The target was an ABM domain-containing protein, with this sequence: MYLLQGKLLAKEGEREQLAAILLQAAALMEQAEGCRLYAVATQAADPYGVHITELWKDQSAHDASLNVAGVRELIMQAMPLLAEPPQKGQEYTVLGGLGI

The starting design was a 94-residue minibinder: MSKEELREKKKELEKKVELMAEAVEIRKRLNPDDAYIEAVQEMLKKNLTAENIEMFERGEDVFIKMLREAIENGEFKSEEKQKLAEEILKELEQ

This is the structural model for those sequences.
Amino acid sequence: MYLLQGKLLAKEGEREQLAAILLQAAALMEQAEGCRLYAVATQAADPYGVHITELWKDQSAHDASLNVAGVRELIMQAMPLLAEPPQKGQEYTVLGGLGI
Amino acid sequence: MSKEELREKKKELEKKVELMAEAVEIRKRLNPDDAYIEAVQEMLKKNLTAENIEMFERGEDVFIKMLREAIENGEFKSEEKQKLAEEILKELEQ
């Protein structure tokens, strides 16, 4: 399995709207083959960061998720809210565990 | 935004949109499945209404940072593309 850990940085005052867009993307992942987990989170001490943790069957399933209807539109809506370009997330090979 | 202000903003942005579209095409060939690049292309394709002009302007700084990072990290495949990206960045920052 393929685990991805990413972080997006919102412009001042935009973190909640950015998170809401990512939660809409999470809802669309029900249509994505191979999505096992898509979690959107924030930290109380960081008013800018929105964190995304994803678990996929494999990397190909993750890459194909960009073709799910509505995903590119949500990415386009998020772009003006970003303070910095998205960074490539940290990628992990899952060895096993509970709930997977 | 008034109709006159919108028309003037559209003219200012037409040059920037063209430069951004060129940079996006160069970068997309290196990262064809990059969701961020696809989103930039969609933003550039939108009709320039008052709301879309604001969206372009708010996203311009992120695009410029993206282009600068790609140049600095040597992400362009050829020296010709690298030089073109540098020229585009220079014009966008004016």

Structures and binding effects alike were computed, not measured.

When A39W/K65V was introduced into the binder, predicted binding weakened sharply. On the binder's second helix, Ala39 had rested against the target's Ile75 and Met76. On its third, Lys65 had reached the target's Ala83 backbone, Glu84 and Pro85. The mutant could not be placed reliably. Tryptophan may have been too bulky, and valine could not keep the salt bridge to Glu84, so either change could have been responsible.

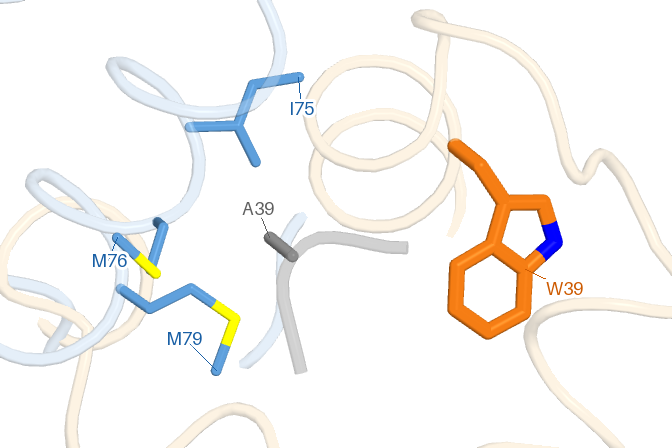
A39W is overlaid on the earlier pose near target Ile75, Met76 and Met79, with the old side chain gray, the new one orange and target residues blue. The close-ups each come from a single predicted structure, whose polar contacts are dashed; some don't hold up in repeat predictions, and the text doesn't count them.

With the binder carrying E42I/M55F, its predicted affinity fell far below that of the starting design, still our baseline. Glu42 on helix 2 had no lasting contact, and Met55 on helix 3 only grazed the target's Met76 and Pro80. No dependable complex emerged, which such faint contacts did little to explain.

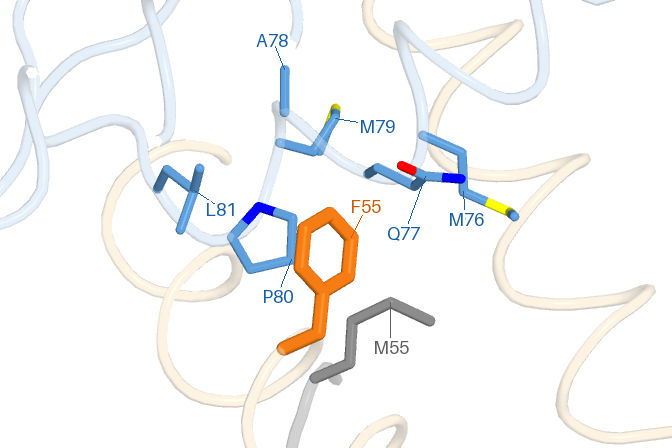
M55F is laid onto the earlier pose beside target Met76, Gln77 and Pro80.

Modelled binding after E42M/R58Y was far worse than the baseline's. The binder's Arg58, on helix 3, had formed a salt bridge with target Glu14, made a backbone hydrogen bond with target Lys11 and leaned on Pro80. Tyrosine lacks the positive charge, a plausible reason why this mutant found no clear binding mode, although position 42 changed too.

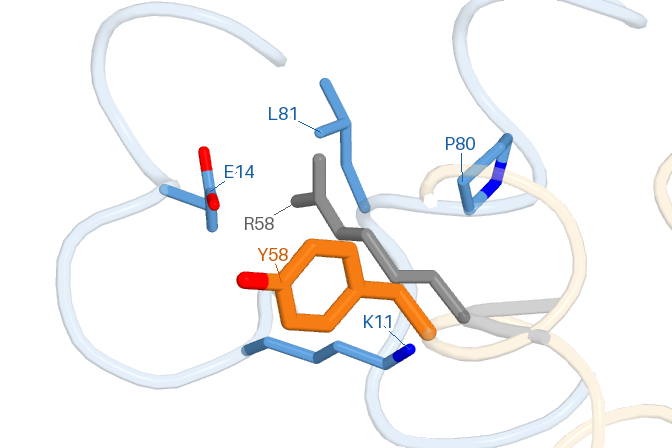
R58Y is superimposed on the earlier pose among target Lys11, Glu14 and Pro80.

The binder was next modified through D61E/E69R, and its predicted affinity rose. Both changes lay on helix 3. Glu69 had only brushed the target's Pro85 and Gln87, whereas the longer Arg69 lay against Pro85 and donated a hydrogen bond to the Pro86 backbone. Position 61 gave up its salt bridge to target Lys11, and the binder's Arg58 traded its hydrogen bond with that lysine for one to the target's Pro80 backbone. The new contacts may have outweighed the losses. This mutant became the baseline.

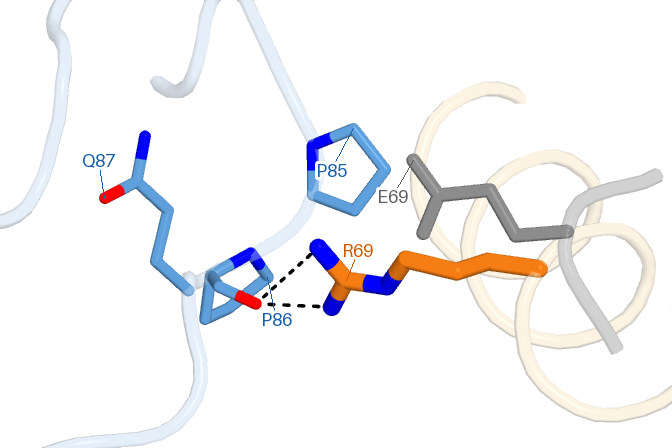
E69R is shown beside target Pro85, Pro86 and Gln87.

Introducing D34E/A39G/M55E lowered the computed affinity. The binder's Ala39 had by now nestled against target Arg72 and Met76, and glycine, lacking the methyl group, hardly reached them. Position 34 stayed out of contact and position 55 stayed marginal, but the binder's Arg58 lost its bonds to target Glu14 and the Pro80 backbone. Looser packing and lost polar contacts may both have counted.

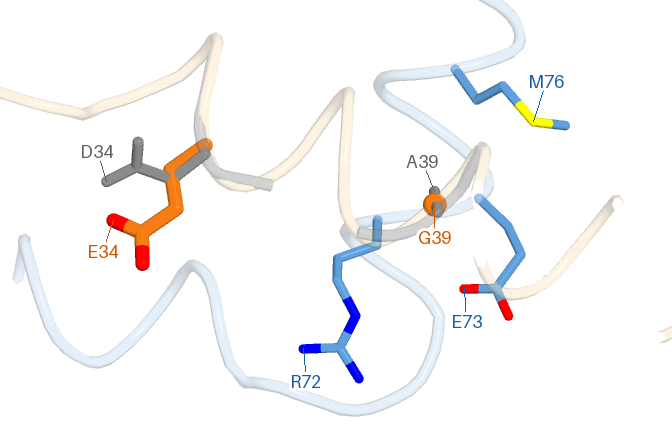
A39G and D34E appear with target Arg72, Glu73 and Met76.

When R58K/K65E went into the binder, predicted binding dropped steeply, leaving no trustworthy pose. Lysine kept the charge at position 58, but perhaps could not span the target's Glu14 and Pro80 backbone as arginine's forked tip had. Meanwhile, replacing Lys65, which lay on target Pro85, may have put an acid uncomfortably near target Glu84.

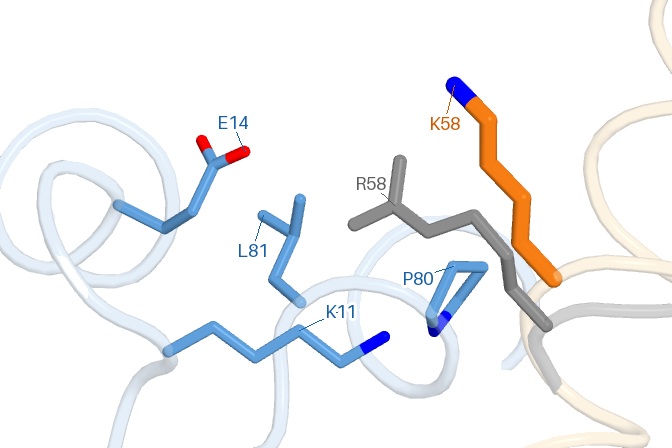
R58K is seen with target Lys11, Glu14 and Pro80.

Once the binder carried A35V/R58N, its expected affinity fell a long way. Ala35 on helix 2 had sat against target Arg72, where a branched valine might be crowded. Asparagine, short and neutral, could not reproduce the salt bridge from position 58 to target Glu14. The mutant's placement was uncertain, so both explanations remained inferences.

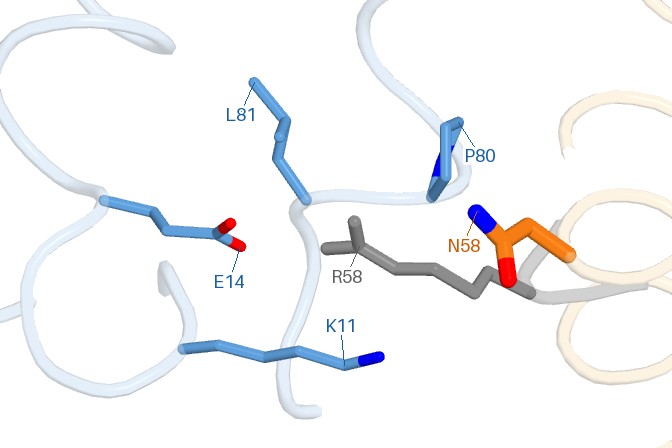
R58N is overlaid on the earlier pose near target Lys11, Glu14 and Pro80.

Predicted binding after M55I/R69F was much poorer than the baseline's, and the complex was ill defined. The binder's Met55 had merely skimmed target Gln77 and Pro80, but its Arg69 had hydrogen-bonded to the target's Pro86 backbone. A phenyl ring can lie against proline but cannot donate that bond, which may have been the greater cost.

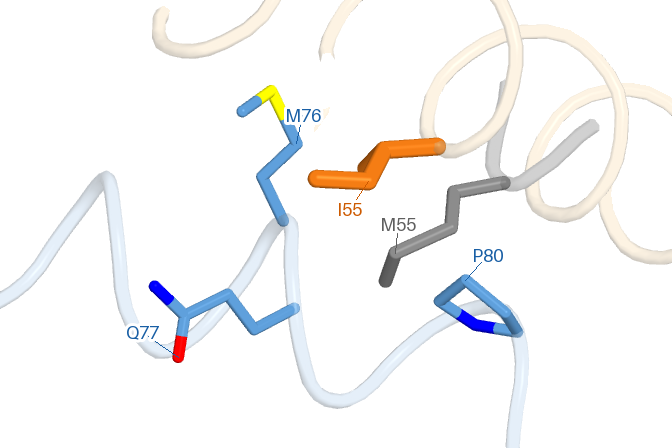
M55I is drawn with target Met76, Gln77 and Pro80.

The binder was then altered through Y36F/A39I, and its modelled affinity fell heavily. On helix 2, Tyr36 had covered the target's Met76 and Met79, with Ala39 against target Arg72 and Met76. One change removed a hydroxyl, and the other put a branched side chain where a methyl had fitted. Crowding seemed plausible, but there was no reliable structure to confirm it.

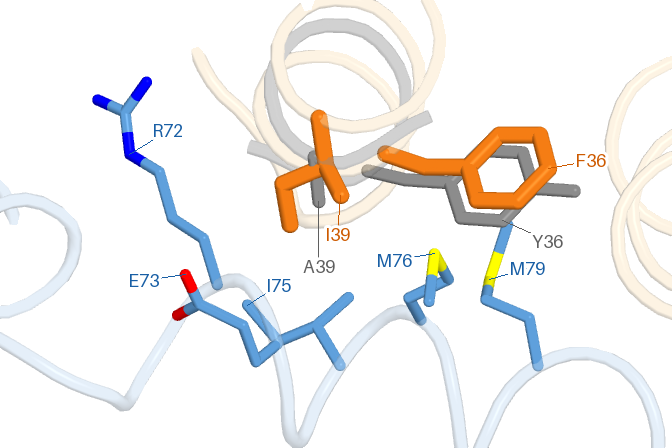
A39I and Y36F are shown with target Arg72, Met76 and Met79.

Introducing K11R/Y36F/Q41A greatly lowered predicted affinity and left no convincing pose. The binder's own Lys11, on helix 1, and its Gln41, on helix 2, had made no persistent contact. Only Tyr36 had touched the target, at Met76 and Met79, but with three changes together the loss could not be pinned on its hydroxyl.

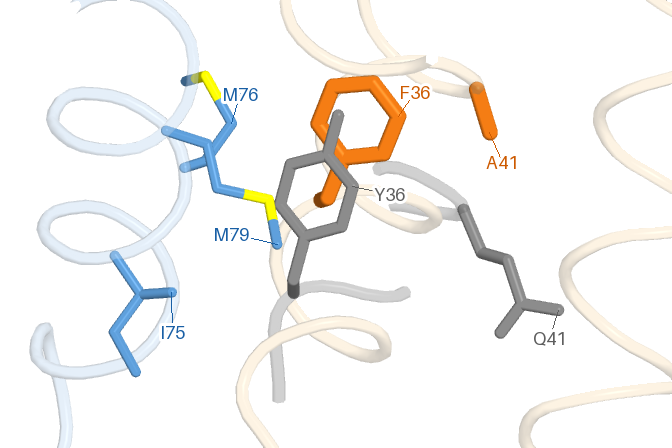
Y36F and Q41A appear with target Ile75, Met76 and Met79.

When E38D/R69F was introduced, computed binding weakened greatly, and the binder had no settled position. Glu38 on helix 2 had lain along target Arg72 and formed a salt bridge with it, which the shorter aspartate might struggle to do. Phenylalanine at position 69 again removed the donor for the target's Pro86 backbone.

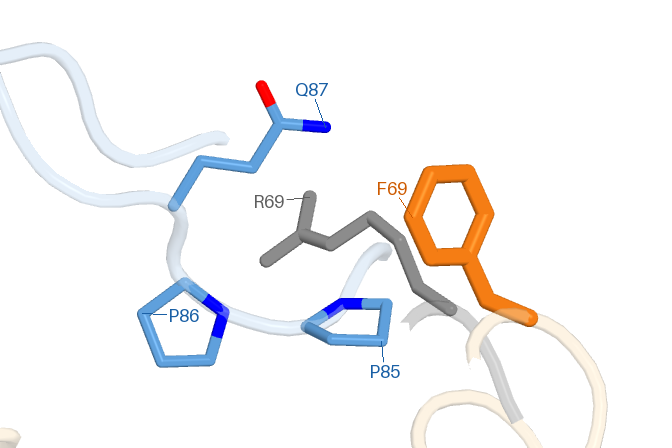
R69F is pictured with target Pro85, Pro86 and Gln87.

With Y36F/M55R in the binder, its predicted affinity plunged. Tyr36 lost its hydroxyl beside the target's Met76 and Met79, while Met55, at the fringe near target Gln77 and Pro80, gave way to a charged side chain. No credible complex was found, and the earlier contacts did not reveal which change mattered.

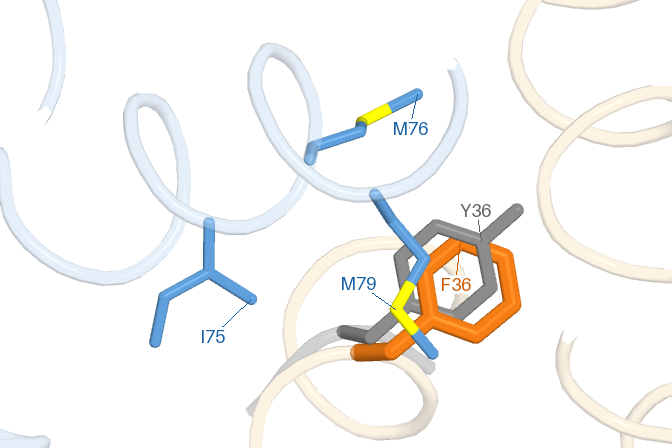
Y36F is drawn beside target Ile75, Met76 and Met79.

Modelled binding after E18K/N31G/N47D was better than the baseline's. Neither position 18, on the binder's first helix, nor position 47, in a loop, engaged the target before or after. Glycine at loop position 31 gave up a faint touch on target Leu66, and the binder's nearby Ala35 gained packing against target Ile75. A more flexible loop may have let helix 2 settle, though no change was tested alone. All three were carried forward.

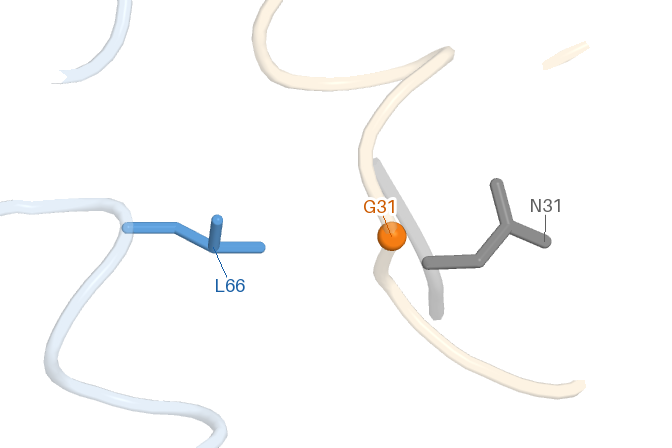
N31G is shown with target Leu66.

The binder was modified through R29A/V40G, and its expected affinity fell far below the new baseline's. Removing Arg29 from a binder loop relieved a like-charge encounter with target Lys88, which might have been helpful. However, Val40 on helix 2 had pressed against target Met76, and glycine lost that contact. Glycine also tends to destabilize helices, making it the likelier cause.

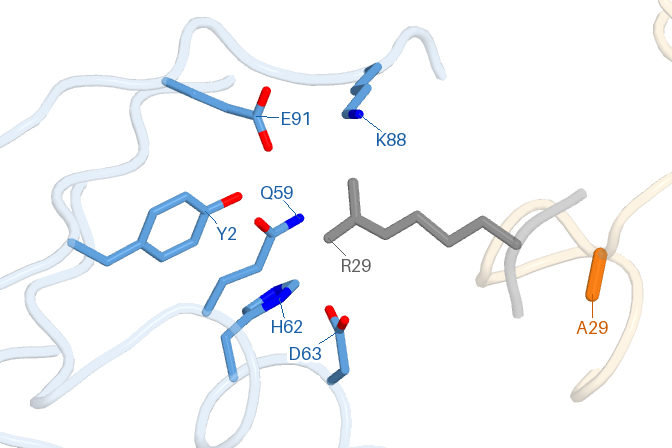
R29A is seen with target residues including Asp63, Lys88 and Glu91.

Introducing Y36F/K65E/M66Q sharply lowered computed affinity, with no clear bound arrangement. The binder's Met66, on helix 3, had nestled among target Met79, Pro85 and Pro86, a nonpolar patch probably ill suited to glutamine's amide. The charge reversal at position 65, beside target Pro85, and the hydroxyl lost at position 36 could also have contributed.

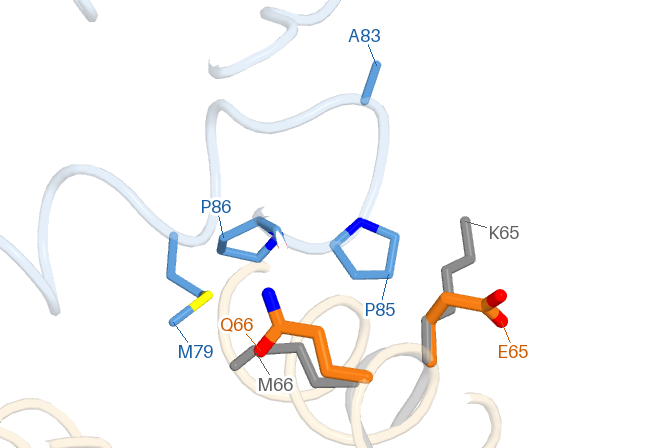
M66Q and K65E are laid onto the earlier pose near target Met79, Ala83, Pro85 and Pro86.

When I53V/E60A was introduced, predicted binding improved. Both positions lay on the binder's third helix, and neither held a contact with the target before or after, so the interface offered no explanation. Alanine favors helices and might have steadied this one, but that was conjecture. This mutant became the baseline.

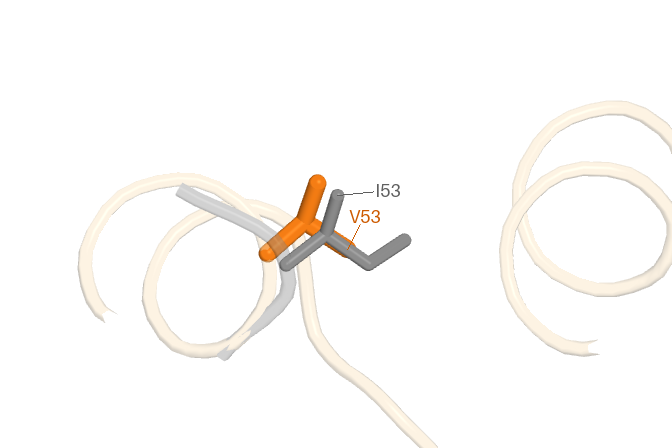
I53V is shown, with no target residue near enough to draw.

With the binder carrying A39Y/K65T, its predicted affinity fell steeply, and its pose became unreliable. The binder's Ala39 had fitted against target Arg72 and Met76, where a tyrosine ring probably had too little room. Threonine, short and less at home in a helix, might also have lost the contact that Lys65 made with target Pro85. The two effects could not be separated.

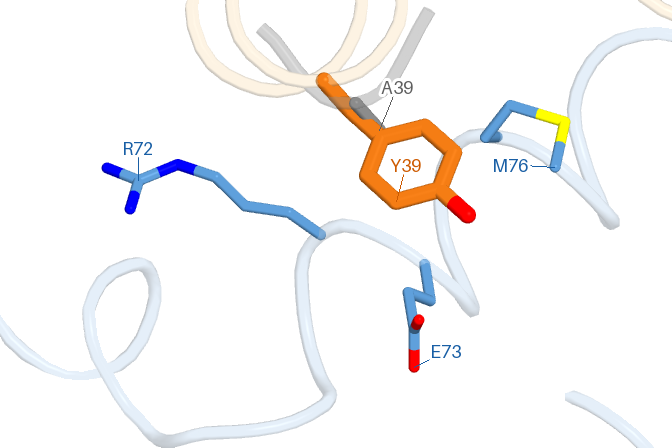
A39Y is pictured with target Arg72, Glu73 and Met76.

Computed binding after P32V/D33M/Y36F was about on par with the baseline's. At the start of helix 2, Val32 settled against target Met79, which proline had only grazed, while position 33 stayed clear of the target. Phe36 kept tyrosine's contacts with target Met76 and Met79. The hydroxyl therefore seemed dispensable here, although the valine could have offset a loss. The baseline was retained.

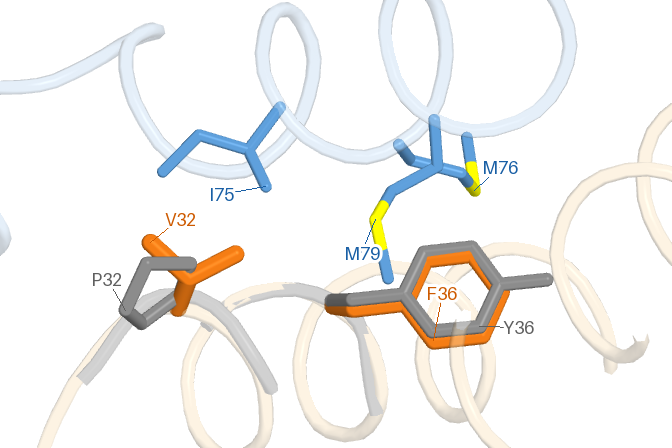
Y36F and P32V are drawn with target Ile75, Met76 and Met79.

The binder was modified through D33M/Q82R, and its modelled affinity fell. Neither position 33 on helix 2 nor position 82 on helix 4 had a lasting contact with the target before or after, so the contacts did not account for the decline. The baseline stood.

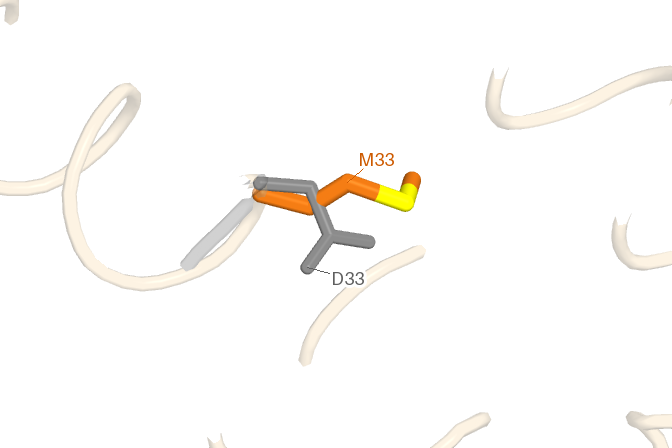
D33M is shown, with no target residue close enough to appear.

The best design overall combined D61E/E69R, E18K/N31G/N47D and I53V/E60A. It was predicted to bind far better than the starting design, with a confidently modelled interface.

Its sequence was: MSKEELREKKKELEKKVKLMAEAVEIRKRLGPDDAYIEAVQEMLKKDLTAENVEMFERGAEVFIKMLRRAIENGEFKSEEKQKLAEEILKELEQ

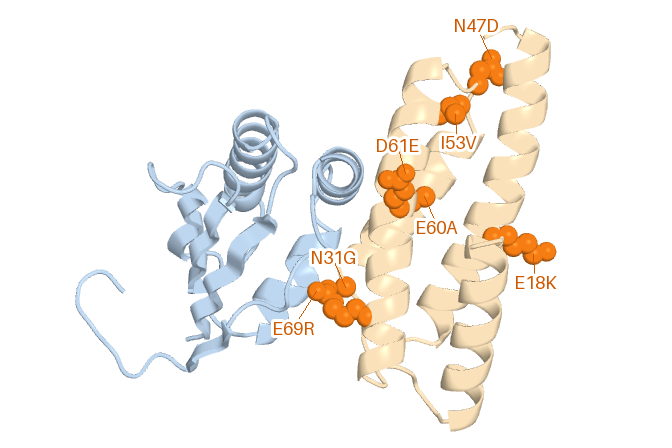
The final complex is shown with the target pale blue, the binder pale orange and the side chains that differ from the start as orange spheres.

Taken together, the predictions favored a binder that covered the target's Met76, Met79 and Pro85 with two helices and added polar contacts at the edges. On binder helix 2, they favored small alanines at positions 35 and 39, an aromatic ring at 36, nonpolar Val40 and Met43 against target Met76, and a glutamate at 38 to pair with target Arg72. On helix 3, they favored arginine at 58 for the target's Glu14 and Pro80 backbone, and arginine at 69 for its Pro86 backbone. Between these, nonpolar Val62 and Met66 covered the patch around target Met79, and the long side chain of Lys65 lay on target Pro85.

The predictions disfavored mutants with bulk at binder position 35 or 39, glycine at 39 or 40, a polar residue at 66, or any of the replacements tried for Glu38, Met55, Arg58, Lys65 and Arg69. Since every mutant carried several changes, these preferences remained inferences. Two of the three predicted gains came from positions with little or no target contact, suggesting that the scaffold behind the interface mattered as well.